# Pairing with a Barrel's Edge: A Minibinder on an Outer Membrane Protein

The target is an outer membrane beta-barrel protein from Acinetobacter. The binder is a minibinder of 75 residues. Every structure and every outcome described here was computed; nothing was measured.

Target sequence: MNAAYQVHPKASLWAEYMFQSSDIDYNQFAFGYKYKFLESAKLYSAASLGLGYSWLDDSETDPDFGRVSVELEYFTIPAALEVGYKVSPQVDMFGAFGYQWMFNRDAKVCFEGECVAGNADELDLNGVTYKAGIRYHF

Starting design: ESIIERLLEQLEENEERIAELVEIALEAGEDYELALYIEILELDDGDEIIRLVFEVSDPDGNSVNVVATVFRKRN

Predicted structure:
Amino acid sequence: MNAAYQVHPKASLWAEYMFQSSDIDYNQFAFGYKYKFLESAKLYSAASLGLGYSWLDDSETDPDFGRVSVELEYFTIPAALEVGYKVSPQVDMFGAFGYQWMFNRDAKVCFEGECVAGNADELDLNGVTYKAGIRYHF
Amino acid sequence: ESIIERLLEQLEENEERIAELVEIALEAGEDYELALYIEILELDDGDEIIRLVFEVSDPDGNSVNVVATVFRKRN
């Protein structure tokens, strides 16, 4: 679930909550801003930057080994550059490229009810982001 | 099970929310925007977080969206 609020003709604030539960449970809160620094008749460019917190959980009960669980928490900084192109009066195409820093704040591994916790730079989990889409103007 | 199928399942789980957003844009008409996009975060360990986003924006630039998310383990 995401929302954005325009605070200036070229700038907006945004907030996001993301939850996904498939192979592992993943949760993320983030907020930030997006600034359109170039705009012409058919082309725009914008930059975004945020601050967030992510946490990941996985656990499994093995008949032979008992319950094993892993919890990871990260402070995150998502950043991106976006470019859009007006294909027609009603339709834009856009893409973006960015990077997300994820700094490990906590890591907890539990094995049969006994837990070890800590954090380390080696557990940091950074990534490259990219996006592509279309936009229709009514 | 493909990534696309998993994303589509999540969108189907949110079908009512998506329909509400579309109805708002259609009823309001002029200056509203609809966007559909995919976003991929490729992490250093080869894992991916893939999102499919459906977004509605009003004439003032305020927006809300529905997001389907898949975490894919590559290693």
């Amino acid at each position: 679930m995401n929302a954005a609020y325009q605070v200036h003709p070229k700038a907006s604030l945004w907030a996001e909550y993301m939850f996904q539960s498939s192979d592992i449970d993943y949760n993320q809160f983030a907020f930030g801003y997006k600034y359109k620094f170039l705009e012409s008749a058919k082309l725009y460019s914008a930059a975004s930057l945020g601050l967030g917190y992510s946490w990941l959980d996985d656990s499994e009960t093995d008949p032979d080994f008992g319950r094993v669980s892993v919890e990871l928490e990260y402070f995150t900084i998502p950043a991106a550059l976006e470019v859009g192109y007006k294909v027609s009066p009603q339709v834009d195409m856009f893409g973006a490229f960015g990077y997300q820093w994820m700094f490990n704040r906590d890591a907890k591994v539990c094995f049969e009810g006994e837990c070890v916790a800590g954090n380390a730079d080696e557990l940091d989990l950074n990534g490259v982001t990219y996006k592509a889409g279309i936009r229709y103007h009514f | 099970e493909s990534i696309i199928e998993r994303l589509l399942e999540q969108l189907e789980e949110n079908e009512e929310r998506i329909a509400e957003l579309v109805e708002i844009a259609l009823e309001a008409g002029e200056d509203y925007e609809l966007a559909l996009y995919i976003e991929i975060l490729e992490l250093d360990d080869g894992d991916e977080i893939i999102r499919l986003v459906f977004e509605v924006s009003d004439p003032d630039g305020n927006s809300v969206n529905v997001v389907a998310t898949v975490f894919r383990k590559r290693n």

In the starting model, the binder's first strand, residues 31 to 43, lay antiparallel to the target strand ending at F138. Backbone hydrogen bonds joined the binder's Y32, L34, L36, I38, I40 and E42 to the target's F138, Y136, I134, A132, Y130 and V128, in that order. Between them, side chains such as E33, Y37 and L41 met the target's R135, K131 and T129. The binder's helix rested A25 and L26 on F138, while its third strand and the following loop met the target's first residues, around N2 and A4.

## Trial 1: D31P, L34Y, L43I, R51V

Flagging D31P, L34Y, L43I and R51V together: probably far looser than the parent sequence, which stayed in place. In the parent, L34 covered the target's F138, L43 touched L125, and R51, on the second strand, formed a salt bridge with the target's E16. D31 made only slight contact with F138. The variant gave no reliable arrangement, so its new contacts cannot be read. Proline lacks the backbone N-H that strands use for pairing, which may have contributed, but the four swaps cannot be separated.

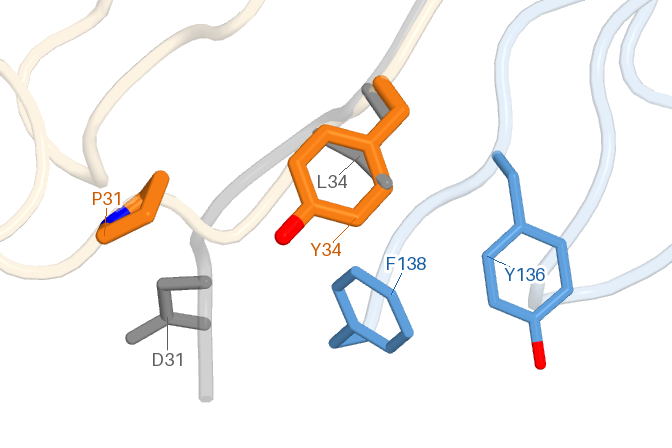
Close-up of L34Y and D31P, with old side chains in gray, new ones in orange and the target's Y136 and F138 in blue. Here and below, any dashes link polar atoms that lie close in one sampled model; some don't hold up in repeat predictions, and the text doesn't count them.

## Trial 2: L34D, I49M, S63G, N65V

Tried L34D, I49M, S63G and N65V; binding to the target drops, per model, and the parent sequence was kept. D34 still paired with Y136 and touched F138, but it set a charge against an aromatic ring, a likely poor match. M49 lost I49's contact with the target's Y26. G63 lost the backbone bond to A4, and V65 lost N65's hydrogen bonds to N2, touching M18 instead. The whole binder also shifted, so the loss has no single owner.

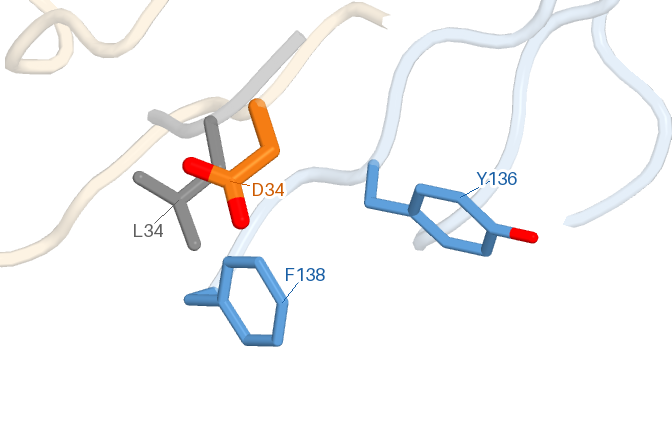
Close-up of L34D, the old binder laid onto the new pose, with the target's Y136 and F138.

## Trial 3: E33D, I49V

If the binder is given E33D and I49V, it will likely bind the target about as well as before; the parent sequence stayed. On the first strand, E33 held a salt bridge with the target's R135 and a hydrogen bond to H137. D33 kept the hydrogen bond and touched both residues, but lost the salt bridge. V49 exchanged contact with Y26 for contact with M18. The salt bridge therefore seems dispensable in this setting, perhaps because other contacts at E33's position survived.

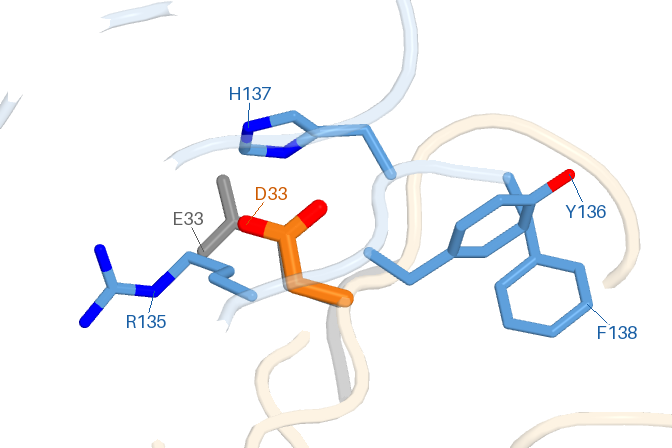
Close-up of E33D with the target's R135, Y136, H137 and F138.

## Trial 4: L34Q, I38E

The binder is changed by L34Q and I38E. What follows for binding is, by prediction, severe impairment, and the parent sequence remained. L34 had lain against F138, and both L34 and I38 had paired through their backbones, with the target's Y136 and A132. No dependable pose emerged for the variant. Both swaps replaced greasy side chains with polar ones, one of them charged, which plausibly suits this strand poorly; their separate shares are unknown.

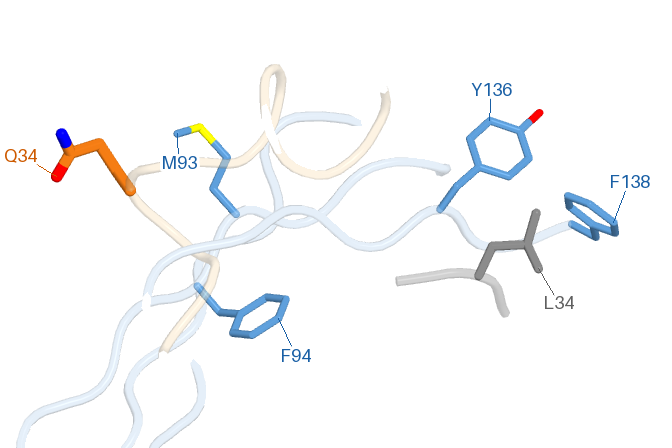
Close-up of L34Q, the variant laid onto the earlier design's pose, with the target's M93, F94, Y136 and F138.

## Trial 5: N65L, T69S

N65L and T69S are expected to leave binding about as it is, so the parent sequence carried on. N65, in the loop after the third strand, had hydrogen bonded to the target's N2 through both backbone and side chain. L65 kept contact with N2 but neither bond. On the fourth strand, S69 made only faint contact with F19 and Q20, where T69 had rested on M18 and Q20. The model apparently tolerates the loss of these polar contacts at the edge.

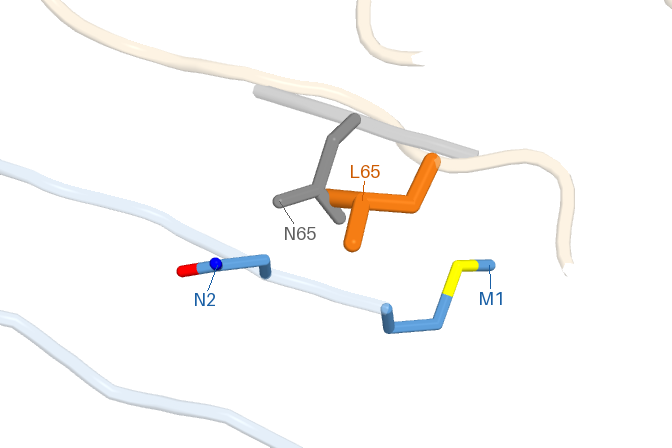
Close-up of N65L with the target's M1 and N2.

## Trial 6: Y32L, I38M, E39D, T69L

The modeled complex suggests that Y32L, I38M, E39D and T69L, versus the parent sequence, loosen binding to the target. The parent stayed. L32 and M38 kept their backbone bonds to F138 and A132, and L69 still met M18 and Q20. The shorter D39 only grazed the target's K131, which E39 had covered, and the helix's L26 came away from F138. Weaker contact at these two places may explain the drop, though the swaps came as a group.

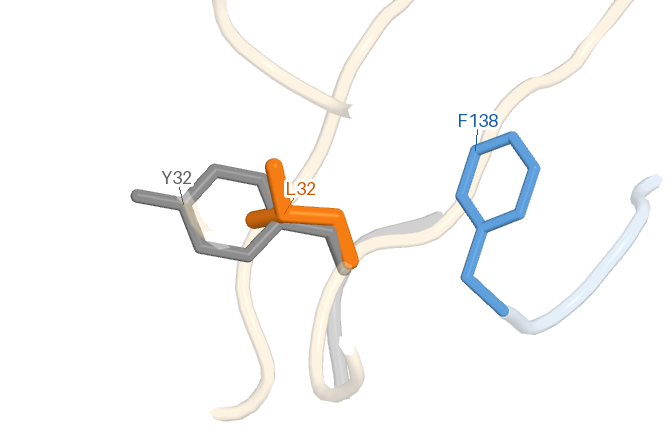
Close-up of Y32L with the target's F138.

## Trial 7: E30R, L34R, Y37W, R51E

Flagging E30R, L34R, Y37W and R51E: probably much looser than the parent sequence, which was retained. E30 had no steady partner, L34 covered F138, Y37 lay against the target's F94 and K131, and R51 bridged to E16. The variant's pose could not be trusted. R51E would put a negative charge near the target's negative E16, and L34R a charge where a greasy side chain had met F138; either could plausibly hurt.

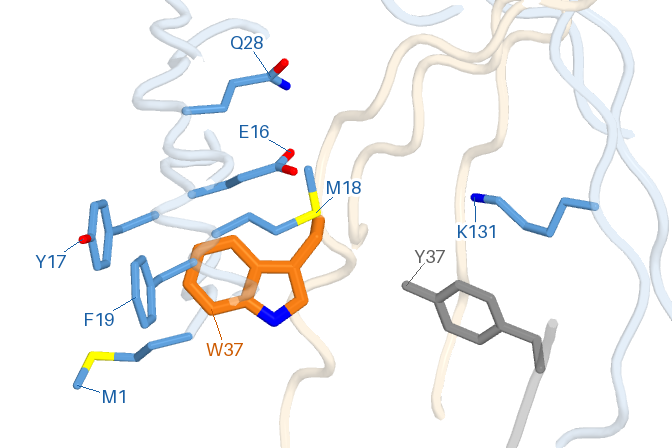
Close-up of Y37W, the variant laid onto the earlier design's pose, with the target's M1, E16, Y17, M18, F19, Q28 and K131.

## Trial 8: L26E, D31Y, I38F, G61T

Tried L26E, D31Y, I38F and G61T; binding to the target falls, per model, leaving the parent sequence in place. E26, on the helix, lost L26's contact with F138, a likely cost of trading a greasy side chain for a charged one. Y31 and T61 lost the faint contacts made by D31 and G61. F38 kept the backbone bond to A132 and even added side-chain contact there, so extra contact at that position did not rescue the group.

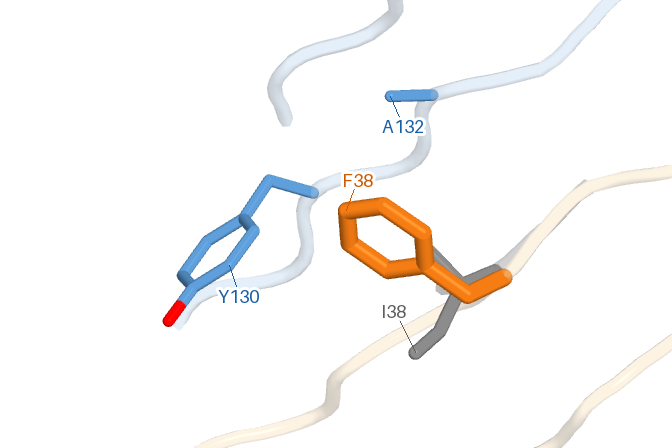
Close-up of I38F with the target's Y130 and A132.

## Trial 9: D31T, R51G

If the binder is given D31T and R51G, it will likely bind the target worse, and the parent sequence was kept. T31 grazed F138 much as D31 had. G51, with no side chain to offer, gave up both the salt bridge with the target's E16 and the contact with M18. L26 also left F138, while V64 gained contact with A3. The missing arginine contacts are a reasonable suspect, but not an isolated one.

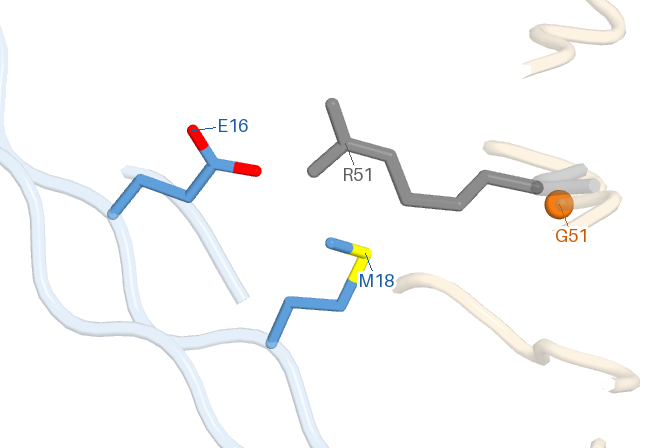
Close-up of R51G with the target's E16 and M18.

## Trial 10: E33K, L41A, N62Q, V67G

The binder is changed by E33K, L41A, N62Q and V67G. What follows for binding is, as predicted, little net effect, and the parent sequence stayed. K33 still touched R135 and H137 but lost the salt bridge and hydrogen bond. A41 had only light contact with V128 and T129, where L41 had covered Q100, G127 and T129. Q62 kept contact with the target's Y5 but not the bond to Q6, and G67 lost a faint contact. Why these losses cost so little is not clear from the contacts.

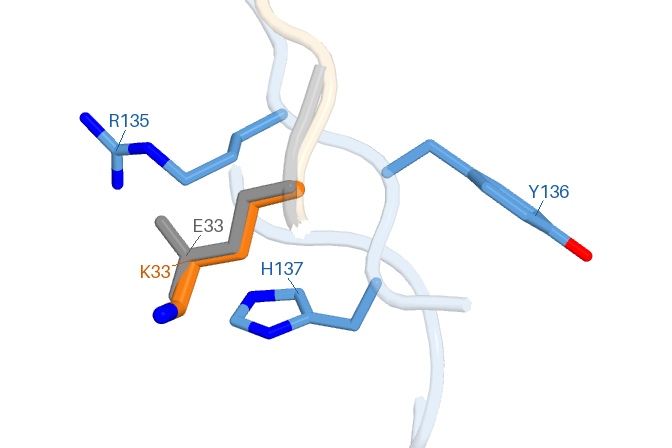
Close-up of E33K with the target's R135, Y136 and H137.

## Trial 11: E39A, I40L

E39A and I40L are expected to weaken binding greatly, so the parent sequence was unchanged. In the middle of the first strand, E39 had lain against the target's K131, and I40 had paired with Y130 and touched its side chain. No reliable pose remained. Alanine removes a negative charge beside a positive lysine, a plausible loss, but the contacts cannot show which swap mattered more.

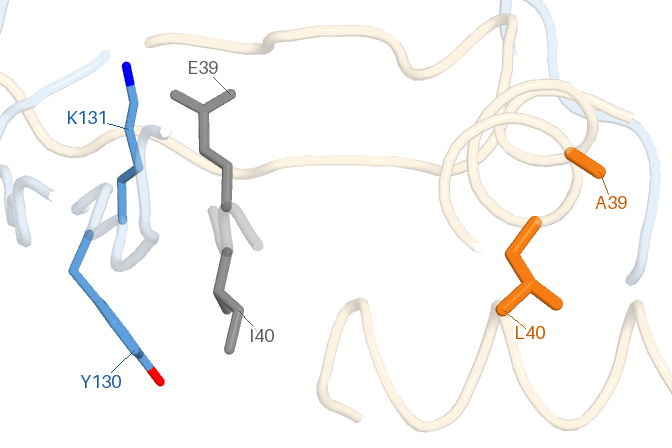
Close-up of I40L and E39A, the variant laid onto the earlier design's pose, with the target's Y130 and K131.

## Trial 12: A35D, E42V, N62I, N65P

The modeled complex suggests that A35D, E42V, N62I and N65P, versus the parent sequence, tighten binding to the target. This variant became the new parent. D35 formed a salt bridge with the target's R135, opposite charges meeting where A35 had offered only contact. V42 kept its backbone bond to V128 and added contact with Y130. I62 and P65 lost the hydrogen bonds of the asparagines they replaced, yet S63 now paired with N2, and D44 bonded to Y99. R51's salt bridge with E16 was lost as well. The gain belongs to the group.

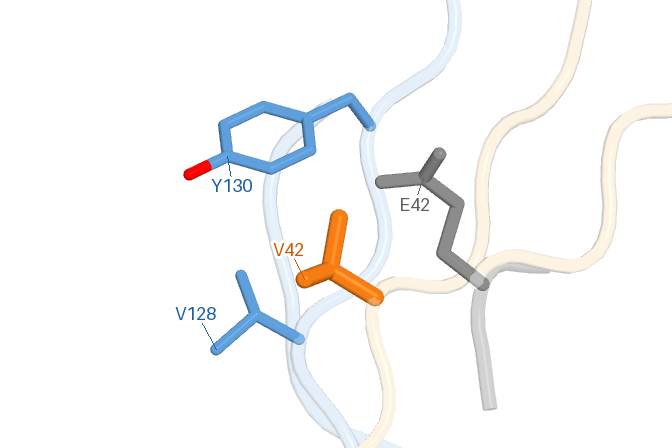
Close-up of E42V with the target's V128 and Y130.

## Trial 13: L41V, L43N

Flagging L41V and L43N: probably looser than the parent sequence, which was not replaced. Near the end of the first strand, L41 had touched the target's G127 and L43 had covered L125. V41 met T129 instead, and N43 made only light contact with L125, N126 and G127. Polar N43 is probably a poorer partner for the greasy L125. E39, I40 and R51 gained contacts, which evidently did not compensate in the model.

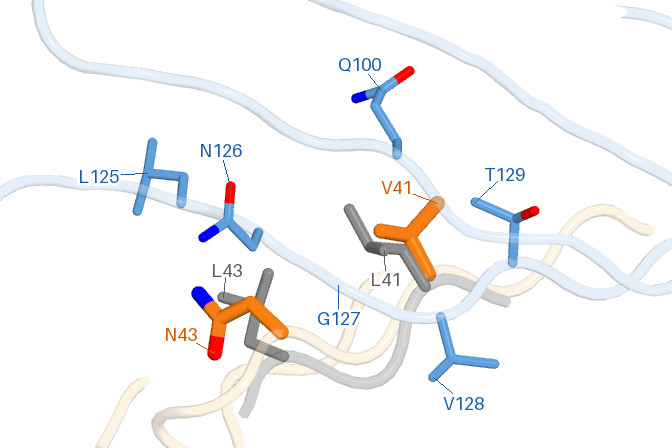
Close-up of L41V and L43N with the target's Q100, L125, N126, G127, V128 and T129.

## Trial 14: D35I, L36F, Y37M, I40L

Tried D35I, L36F, Y37M and I40L; binding to the target declines, per model, and the parent sequence held. I35 still touched F94 and R135 but, being uncharged, lost the salt bridge, a likely part of the cost. M37 kept F94 and lost K131. F36 and L40 preserved their backbone bonds to I134 and Y130, so intact pairing was not enough here.

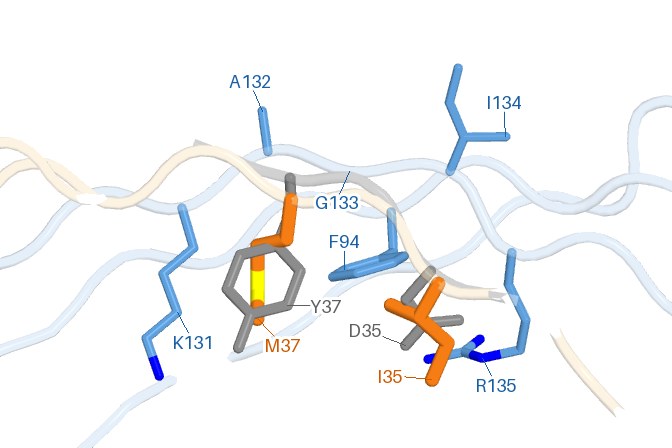
Close-up of D35I and Y37M with the target's F94, K131, A132, G133, I134 and R135.

## Trial 15: L34W, I38Y

If the binder is given L34W and I38Y, it will likely bind the target far worse; the parent sequence remained. Yet W34 touched I134, Y136 and F138, more than L34 had, and both positions kept their backbone bonds, to Y136 and A132. The contacts do not explain the size of the loss. Both swaps brought in bulky aromatic side chains, which may fit poorly in ways a contact list does not show.

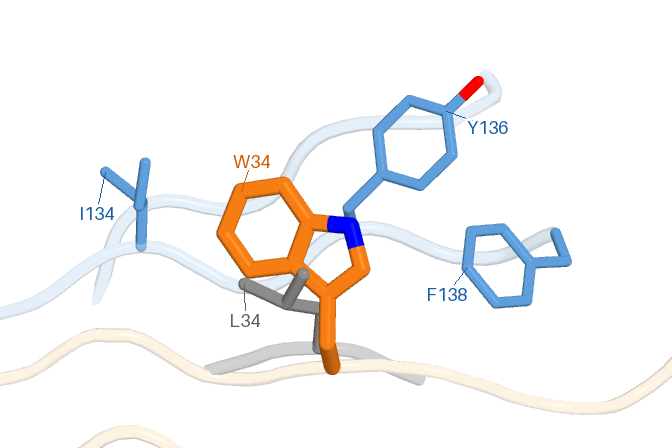
Close-up of L34W with the target's I134, Y136 and F138.

## Trial 16: I38L, V64D

The binder is changed by I38L and V64D. What follows for binding is, by prediction, enhancement, and this variant became the parent sequence. L38 stayed greasy and kept the backbone bond to the target's A132. In the loop, V64 had touched M1; D64's side chain instead hydrogen bonded to M1's backbone, a polar link valine's side chain cannot make. I62 also gained contact with A3. The new bond is a plausible contributor, but the two swaps were not tested apart.

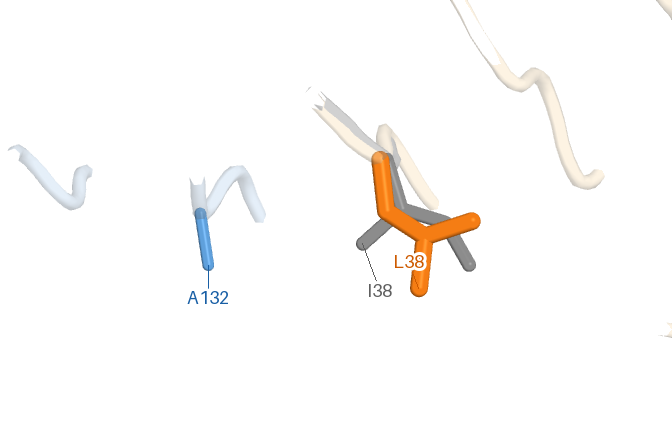
Close-up of I38L with the target's A132.

## Trial 17: E30F, Y32N, L41Q, E55K

E30F, Y32N, L41Q and E55K are expected to weaken binding, so the parent sequence stayed. F30 grazed F138 as E30 had, and N32 kept both its backbone bond and its contact there. Q41 gained hydrogen bonds to Q100 and L125, while K55 swapped E55's bond with N2 for a salt bridge with the target's E16. But the binder shifted: G61 lost its pairing with A4, and I62 its contact with A3. That disturbance may have outweighed the new polar contacts.

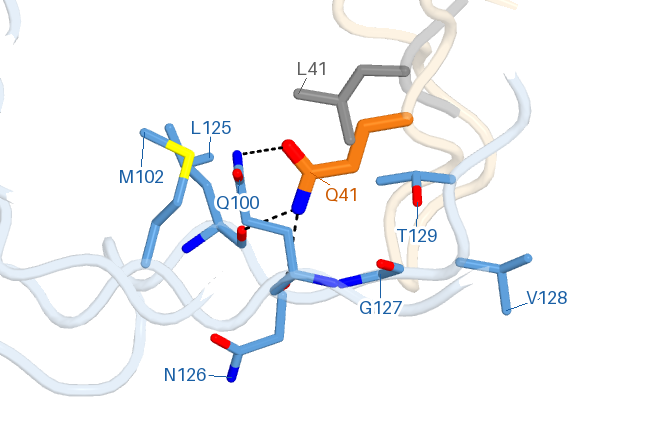
Close-up of L41Q with the target's Q100, M102, L125, N126, G127, V128 and T129.

## Trial 18: D35E, L36E, I40V, L41F

The modeled complex suggests that D35E, L36E, I40V and L41F, versus the parent sequence, loosen binding to the target. The parent was kept. E35 preserved the salt bridge with R135, E36 and V40 kept their backbone bonds, and F41 reached more of the target, including Q100 and M102. Against this, E33 lost its salt bridge with R135 and V42 its contact with Y130. Crowding three acidic side chains into positions 33, 35 and 36 may be unfavorable, though the group hides each share.

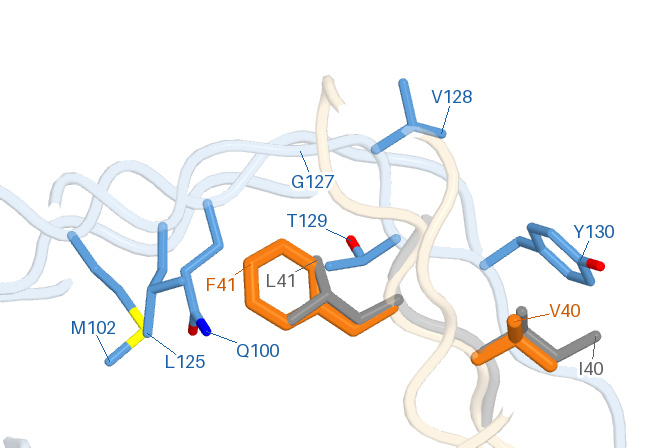
Close-up of L41F and I40V with the target's Q100, M102, L125, G127, V128, T129 and Y130.

## The final design

The best design overall was the parent sequence from trial 16, carrying A35D, I38L, E42V, N62I, V64D and N65P. It is predicted to bind far better than the starting design, with a confidently modeled interface.

Final design: ESIIERLLEQLEENEERIAELVEIALEAGEDYELDLYLEILVLDDGDEIIRLVFEVSDPDGISDPVVATVFRKRN

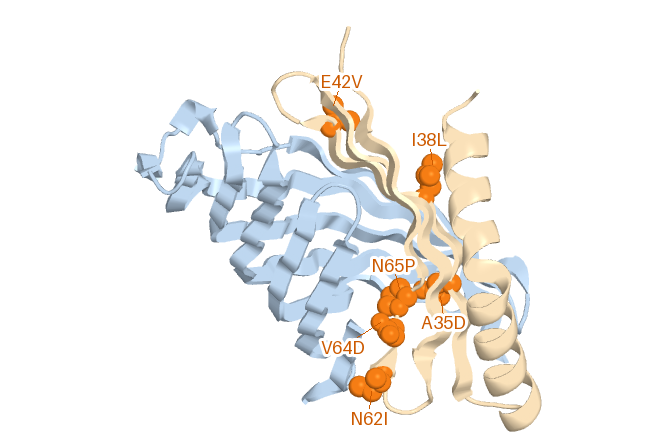
The whole final complex, with the target pale blue, the binder pale orange and the side chains that differ from the start as orange spheres.

## What this target wants from a binder

The predictions favor a first strand that pairs with the target from V128 to F138, but pairing alone is not enough: several weaker variants kept it. Position 34 is best left as leucine, facing F138; every group that replaced it, with polar, charged or aromatic residues, fared worse. Position 38 favors leucine or isoleucine, while groups carrying methionine, glutamate, phenylalanine or tyrosine there lost ground.

An acidic residue at 35 suits the target's R135. Aspartate came with a gain, and both isoleucine and glutamate came in losing groups, although glutamate kept the salt bridge. Position 33 is more forgiving, since aspartate and lysine were each tolerated in their groups. Valine at 42 adds contact with Y130. Leucine remains the safer choice at 41 and 43, though alanine at 41 cost little in one group.

Around the target's first residues, the best design combines isoleucine at 62, aspartate at 64 and proline at 65, with 64 bonding to M1. Position 65 also tolerated leucine. On these predictions, the things to avoid are charge or aromatic bulk at 34 and 38, and replacing E39, which faces K131. Because most swaps came in groups, these preferences are leads to test one at a time.